Minibinder design against the Exosporium leader peptide of Bacillaceae

Target sequence: MVTVKSFSFNEAAIGSFSLPLTLPAGQEFFLTSIIASNIAPGDQLKFDGTIGWSVNAVLPGLAELIIRIRRGSSTGPVVFETSDNLFLSVNLGGSLLGNITTSVNHAEIAQVGTPTSETYFLTARFQNLLNIGTTSIVGPVHFSGTVYGP

Starting design: NNIRHFLNSGRGRSRVRRRLARMIRETLARYGVKTREELEKMSLDELIDLYEESAPYLAEKMEEARQQ

In silico complex, binder last:
Amino acid sequence: MVTVKSFSFNEAAIGSFSLPLTLPAGQEFFLTSIIASNIAPGDQLKFDGTIGWSVNAVLPGLAELIIRIRRGSSTGPVVFETSDNLFLSVNLGGSLLGNITTSVNHAEIAQVGTPTSETYFLTARFQNLLNIGTTSIVGPVHFSGTVYGP
Amino acid sequence: NNIRHFLNSGRGRSRVRRRLARMIRETLARYGVKTREELEKMSLDELIDLYEESAPYLAEKMEEARQQ
């Protein structure tokens, strides 16, 4: 049986003052962070995240959101990376708007030498793969971290 | 070129390539850049090049269609 030693989360809801956040493509941006406490060597760490994002484009295209979990700082070592993509096609004849919610899940064994607390950072980077649009984090943004011990 | 890097990265599986080619062909044909027959003969690389070259023209034509 494992026990929960620590749980923390942060979120930004749709309609909060921090969202929507329109970001230039290509640059990595900090979204939120959590503190994982009481980490001992060999403990299990679980991270969960939800990111709502959108593309508003003039032309049909393909956009990608790259999501990272970083340890220590918003530029620290990447412990997990994933991505999602969104096709925009000409179906209507107005502006092209796509919305998607991307989930991330990651588990790992703590690689600490001594018991510690650590801050983990959720970041995102837009990639206009066929570069034709405005990209935004529209929410929700939710990020949690859980520490499991024996 | 970000799209070519993506396509070569293992995330560019055949389904994604076919979907991208279809989207480009449909858009280029709809706005009269080339005939459907001409577009069917083009490789994905050629379609991407033509699409990027045609982007200003396509943006103008799509805006004109919205104004009607």

The site on the Exosporium leader peptide is a largely hydrophobic patch of strands and loops. The 68-residue binder starts with Ile3 and Phe6 of helix 1 against target Leu129, while its Phe6 and Arg11 meet target Glu64, the arginine through a salt bridge. In binder helix 2, Arg19 and Leu20 cover target Phe87, and Met23 and Thr27 lie on target Pro60. From helix 4, Tyr51 hydrogen-bonds to the backbone of that proline and rests on target Leu130.

All structures and outcomes here come from computation, not experiment. Each candidate carries several binder edits and is compared with the parent sequence, the best design up to that point.

1. Phe6→Leu + Tyr51→Trp + Leu58→Phe is predicted to weaken binding greatly. The candidate cannot be placed reliably on the target, so its contacts are unknown. In the parent sequence, Phe6 spans target Glu64 and Leu129, and Tyr51 bonds to the target backbone. Shrinking the first and removing the hydroxyl of the second may disturb both anchors.

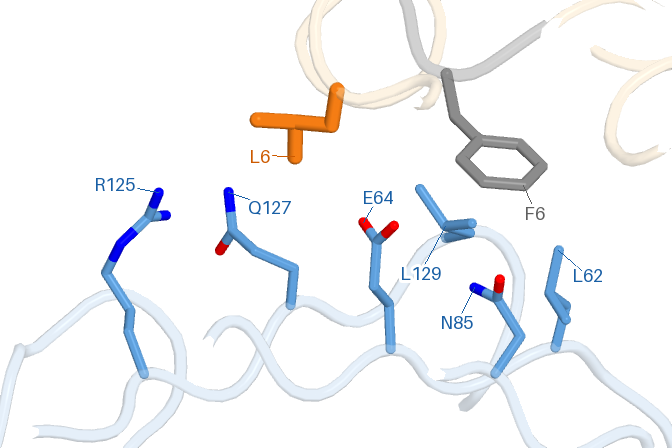
Phe6→Leu beside target Leu62, Glu64 and Leu129, with the old side chain gray, the new one orange and target residues blue. The close-ups each come from a single predicted structure, whose polar contacts are dashed; the text counts only contacts that most of the models share.

2. His5→Glu + Tyr31→Phe + Lys34→Leu + Ala55→Gly scores above the parent sequence and replaces it. Binder positions 5, 31 and 34 make no lasting target contact afterwards, and Gly55 only grazes target Leu59, as the alanine did. Binder Met62 even loses its packing on target Pro60. The contacts do not explain the gain.

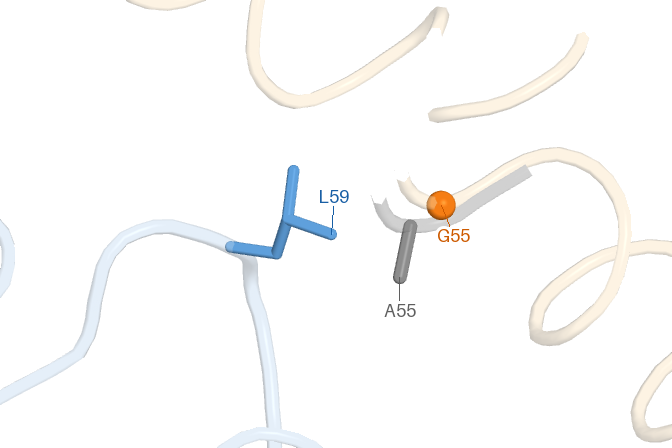
Ala55→Gly beside target Leu59.

3. With Phe6→Arg + Met62→Val, the design is expected to be a much weaker binder. No dependable binding mode emerges. Binder Met62 makes only light contacts, whereas Phe6 lies across target Leu62, Glu64 and Leu129. Arginine could in principle pair with the glutamate, but probably suits the two leucines poorly.

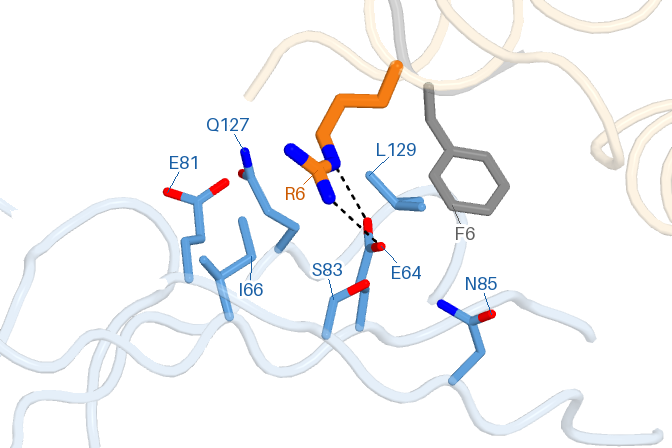
Phe6→Arg among target Glu64, Asn85 and Leu129.

4. Met23→Phe + Tyr51→Pro + Leu58→Gln + Ala59→Met scores far below the parent sequence. Its placement is uncertain. The edits alter binder residues that pack on target Leu59, Pro60 and Gly61. Proline also removes the tyrosine's hydrogen bond and tends to break helices, so there are several plausible causes.

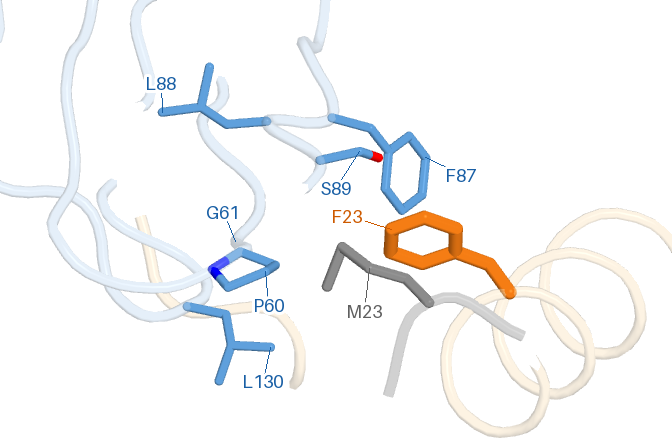
Met23→Phe, laid onto the earlier design's pose, near target Pro60, Gly61 and Phe87.

5. Val16→Ile + Arg25→Ile + Ala59→Val is predicted to strengthen binding, and the candidate becomes the parent sequence. Binder Ile16 keeps the contact with target Phe87, and Val59 now packs on target Leu59, which alanine only brushed. Binder Ile25 stays off the interface, while Phe6 trades target Leu62 for Asn85. Slightly larger branched side chains may fill the interface better, though no edit is tested alone.

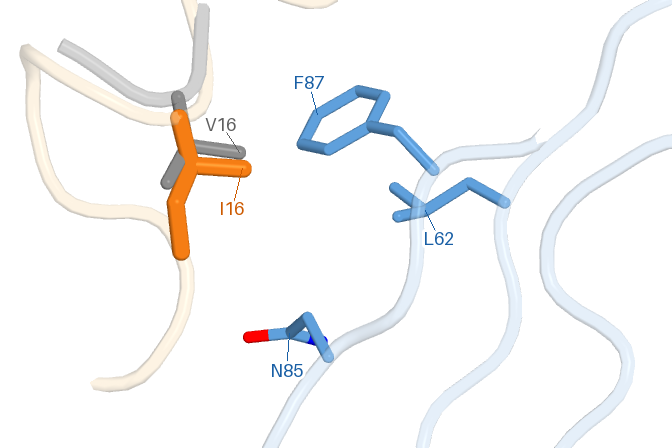
Val16→Ile near target Leu62, Asn85 and Phe87.

6. Ile3→Leu + Arg11→Gln + Leu20→Met + Glu52→Phe is expected to give a much weaker binder. The complex is too uncertain to read. Neutral glutamine cannot reproduce the salt bridge from binder Arg11 to target Glu64, and the side chains covering target Leu129 and Phe87 change shape at the same time.

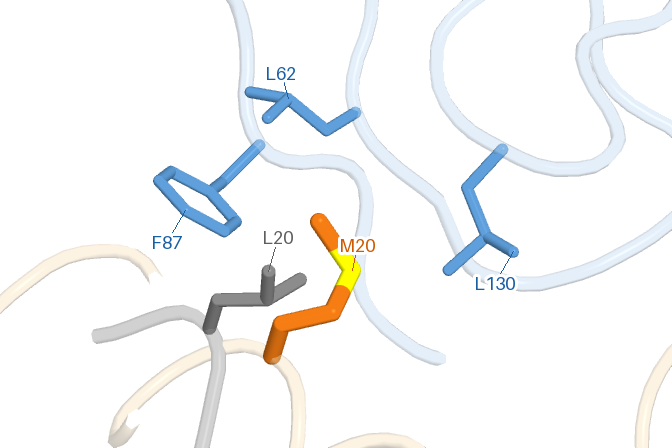
Leu20→Met near target Leu62, Phe87 and Leu130.

7. Met23→Trp + Ile24→Phe + Arg30→Leu + Val59→Leu scores far below the parent sequence. Binder Trp23 keeps target Pro60 and Gly61, adds Phe87 and Leu130, and hydrogen-bonds to Ser89. Binder Phe24 settles on target Leu130, and position 30 moves from target Leu92 to Val90. However, binder Ile3, Phe6 and Leu58 lose target Leu129, Asn85 and Leu59, respectively. Extra bulk in the centre may unseat the surrounding contacts.

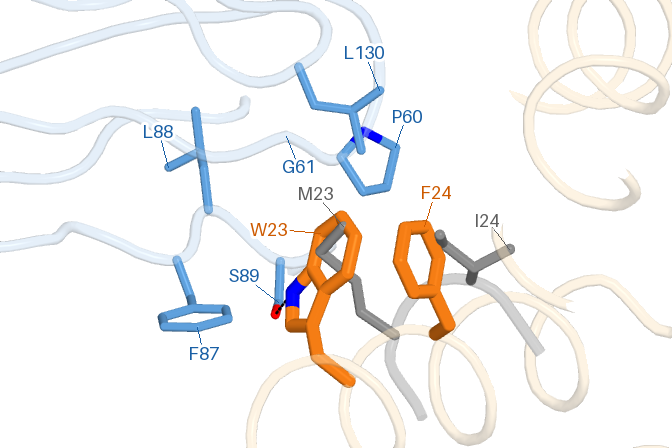
Met23→Trp + Ile24→Phe near target Pro60, Phe87, Ser89 and Leu130.

8. A large drop in binding is predicted for Asn1→Leu + Arg11→Lys + Leu20→Tyr + Arg66→Tyr. No reliable pose is found. Binder positions 1 and 66 have little or no target contact in the parent sequence, making the other edits likelier causes. Lysine keeps the charge facing target Glu64 but has less reach, and tyrosine may crowd target Phe87.

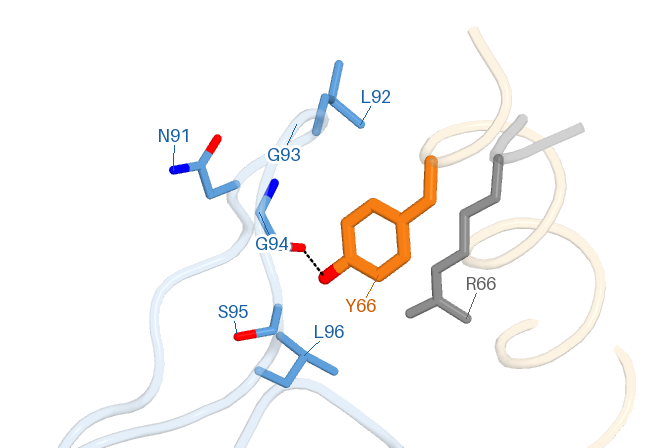
Arg66→Tyr beside the target loop from Asn91 to Leu96.

9. Phe6→Leu + Ile16→Val + Arg19→Phe + Met23→Glu is predicted to weaken binding sharply. The binder shifts, with Glu23 leaving target Pro60 and Gly61 to hydrogen-bond with Ser89 and Asn91. Binder Phe19 packs on target Phe87 and Ser89, but Leu20 loses Phe87, Leu6 makes only glancing contacts, and the Arg11 salt bridge disappears. The new polar bonds apparently do not make up for these losses.

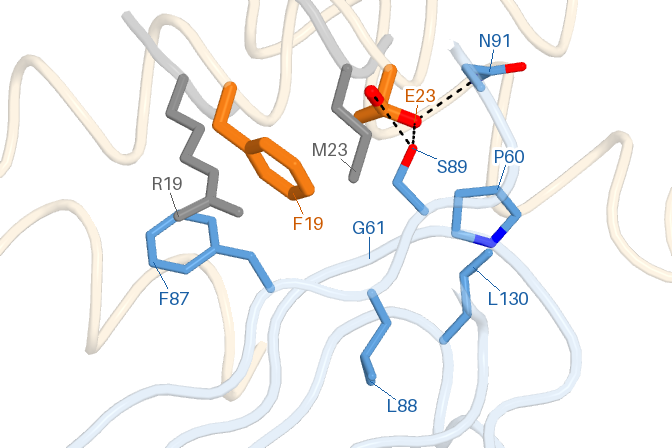
Met23→Glu + Arg19→Phe near target Pro60, Phe87, Ser89 and Asn91.

10. Arg19→Gln + Arg30→Tyr scores well below the parent sequence, a large loss. Binder Gln19 still packs on target Phe87 and Tyr30 on target Leu92, which binder Phe31 now also reaches. These contacts do not account for the drop. One possibility is that arginine's long, positively charged side chain suits the face of the Phe87 ring better than glutamine does.

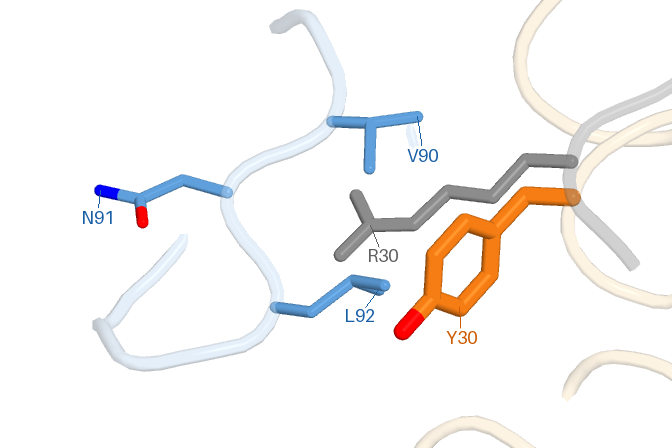
Arg30→Tyr beside target Val90, Asn91 and Leu92.

11. Phe6→Val + Met23→Phe + Arg30→Asn makes for a much weaker predicted binder. Its position on the target is unresolved. Valine and asparagine shorten the binder side chains reaching target Leu129 and Leu92, while a rigid ring replaces flexible methionine over target Pro60 and Gly61. Any of these could spoil the fit.

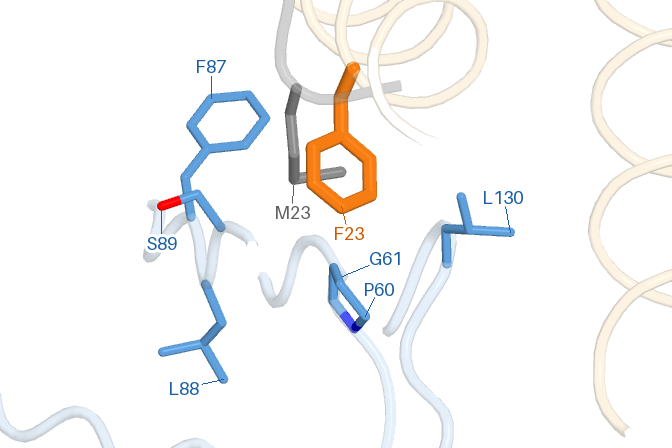
Met23→Phe near target Pro60, Gly61 and Phe87.

12. Met23→Asp + Arg30→Gln is predicted to weaken binding severely. Binder Asp23 hydrogen-bonds to target Ser89 but gives up Pro60 and Gly61, and binder Leu20 comes off target Phe87. Binder Gln30 only skims target Val90. As in candidate 9, an acid at position 23 finds a polar partner at the apparent cost of nonpolar packing.

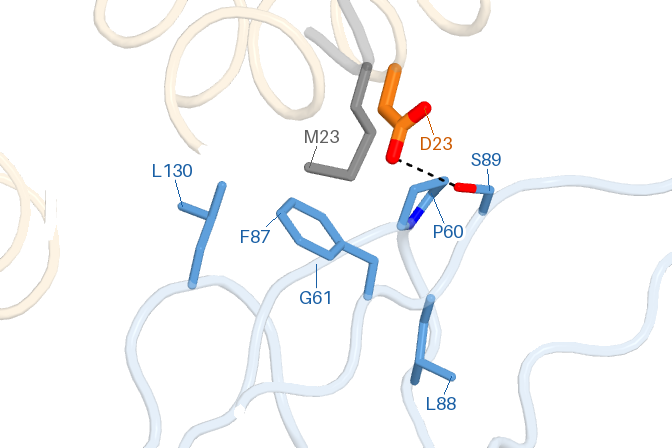
Met23→Asp near target Pro60, Gly61 and Ser89.

13. Ile16→Leu + Tyr51→Phe + Leu58→Val + Arg66→Tyr scores far below the parent sequence. Binder Phe51 packs on target Pro60 and Leu130 but lacks the hydroxyl for the backbone hydrogen bond. Binder Leu16 slips off target Phe87, and Met62 off target Leu59. New packing by binder Tyr66 on target Gly93 and Gly94 does not appear to compensate.

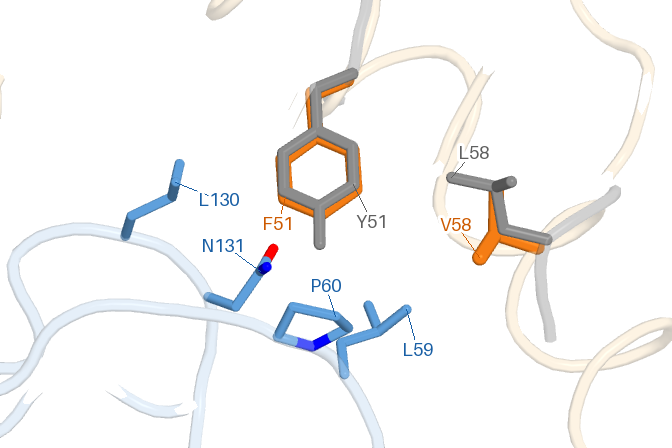
Tyr51→Phe + Leu58→Val near target Leu59, Pro60 and Leu130.

14. Ile16→Ser + Met23→Phe + Gly55→Tyr + Arg66→Tyr is expected to produce a far weaker binder. As with the earlier Phe23 candidates, no trustworthy complex results. Serine offers little hydrophobic surface to target Phe87, and a tyrosine at binder position 55 may not fit beside target Leu59.

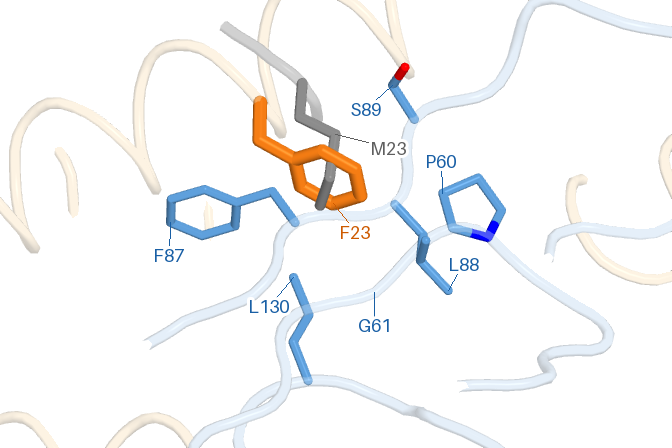
Met23→Phe beside target Pro60, Gly61 and Leu130.

15. Phe6→Val + Arg30→Trp is predicted to weaken binding by a wide margin. Binder Trp30 stays on target Leu92. Binder Val6 packs on target Gln127 and Leu129 but no longer on Glu64 or Asn85. The salt bridge to target Glu64 passes from binder Arg11 to Arg13, and Ile16 loses target Phe87. This rearrangement suggests that the Phe6 ring helps to seat this end of the binder.

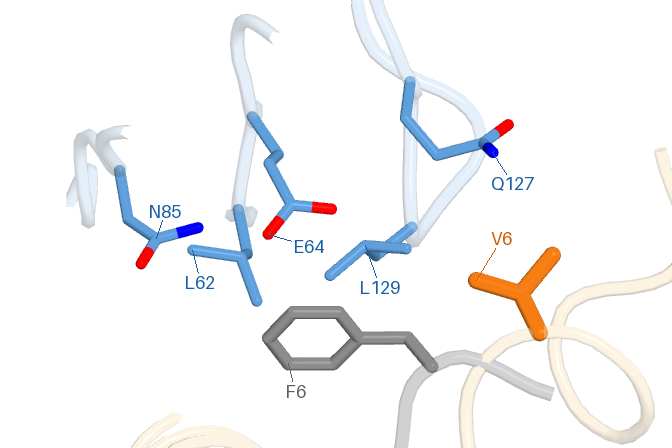
Phe6→Val near target Glu64, Asn85, Gln127 and Leu129.

16. Arg19→Asp + Tyr51→Trp + Ala65→Phe scores far below the parent sequence. Binder Asp19 remains on target Phe87, and Phe65 gains packing on target Leu92. Binder Trp51 covers target Leu59, Pro60 and Leu130 but makes no backbone hydrogen bond. Losing that bond and setting a negative charge against an aromatic ring may outweigh the added surface.

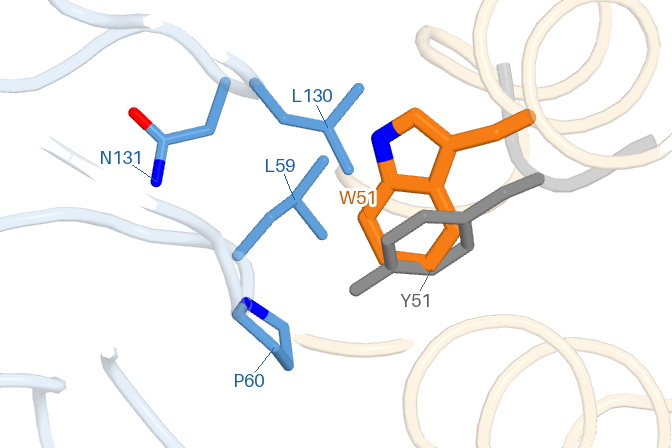
Tyr51→Trp near target Leu59, Pro60 and Leu130.

17. Gly12→Ala + Arg30→Leu is expected to give a stronger binder and is adopted as the parent sequence. Binder Leu30 packs on target Val90 in place of Leu92, a good chemical match. Binder Ala12 makes no lasting target contact but may stiffen its loop. Binder Ile3 gains a backbone-to-backbone hydrogen bond with target Leu129, while Phe6 loses target Asn85. Leu30 also appears in candidate 7, which suggests that the accompanying edits cause the loss there.

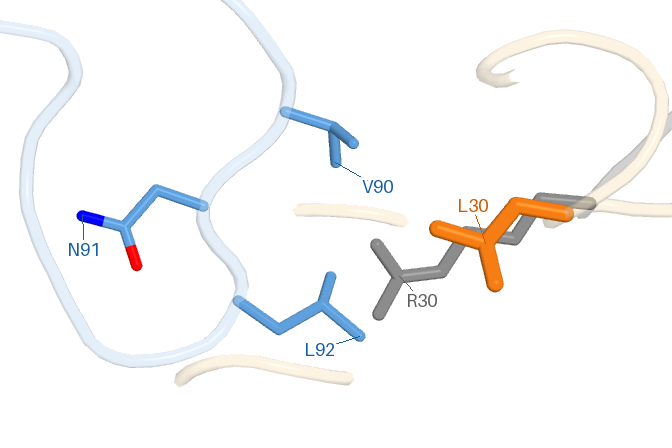
Arg30→Leu beside target Val90, Asn91 and Leu92.

18. Arg22→Glu + Glu26→Asp scores about level with the parent sequence, which is retained. Neither binder position holds a target contact before or after, probably explaining why the edits are tolerated. Binder Met62 loses its packing on target Pro60 without evident cost.

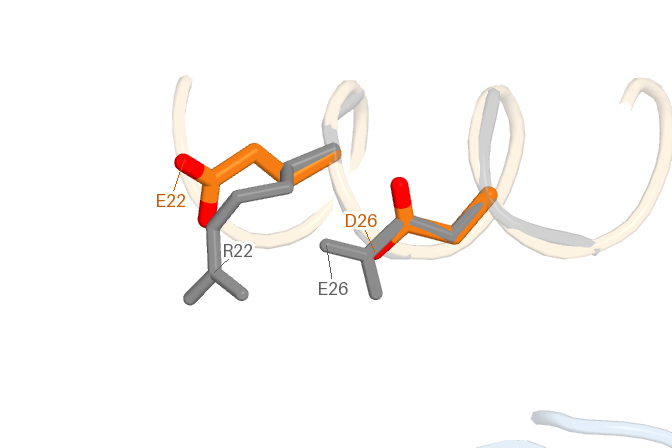
Arg22→Glu + Glu26→Asp, with no target residue close enough to be drawn.

The best design is candidate 17, which combines its own edits with those of candidates 2 and 5. It has a confidently modelled interface and is predicted to bind much more strongly than the starting design.

Final design: NNIREFLNSGRARSRIRRRLARMIIETLALFGVLTREELEKMSLDELIDLYEESGPYLVEKMEEARQQ

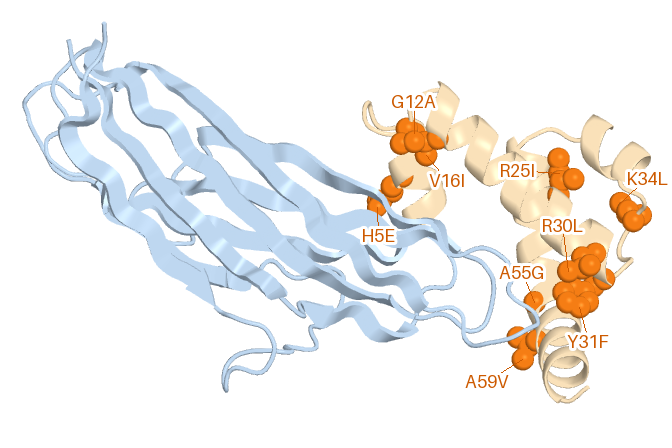
The final complex, with the target pale blue, the binder pale orange and side chains that differ from the start as orange spheres.

The predictions favor a close, mostly hydrophobic fit held by a few polar anchors, although grouped edits leave each position's share uncertain. At one end, binder Asn2 and Ile3 hydrogen-bond to the backbone of target Asn128 and Leu129. The favored binder has an aromatic Phe6 across target Glu64 and Leu129, with Arg11 supplying the salt bridge. Target Phe87 is best covered by binder Ile16, Leu20 and the long Arg19 side chain.

In the centre, the predictions favor flexible, nonpolar Met23 on target Pro60 and Gly61, with Thr27 alongside and Tyr51 offering its hydroxyl to the proline's backbone. Binder Leu58, Val59 and Met62 give medium-sized hydrophobic cover to target Leu59, while binder Leu30 and Phe31 meet target Val90 and Leu92.

The predictions disfavor smaller or charged residues at binder position 6, rings or acids at 23, and replacing Arg11, Arg19, Leu20 or Tyr51. Added bulk does not help merely because it touches more of the target. The gains come with modest edits around an unchanged centre.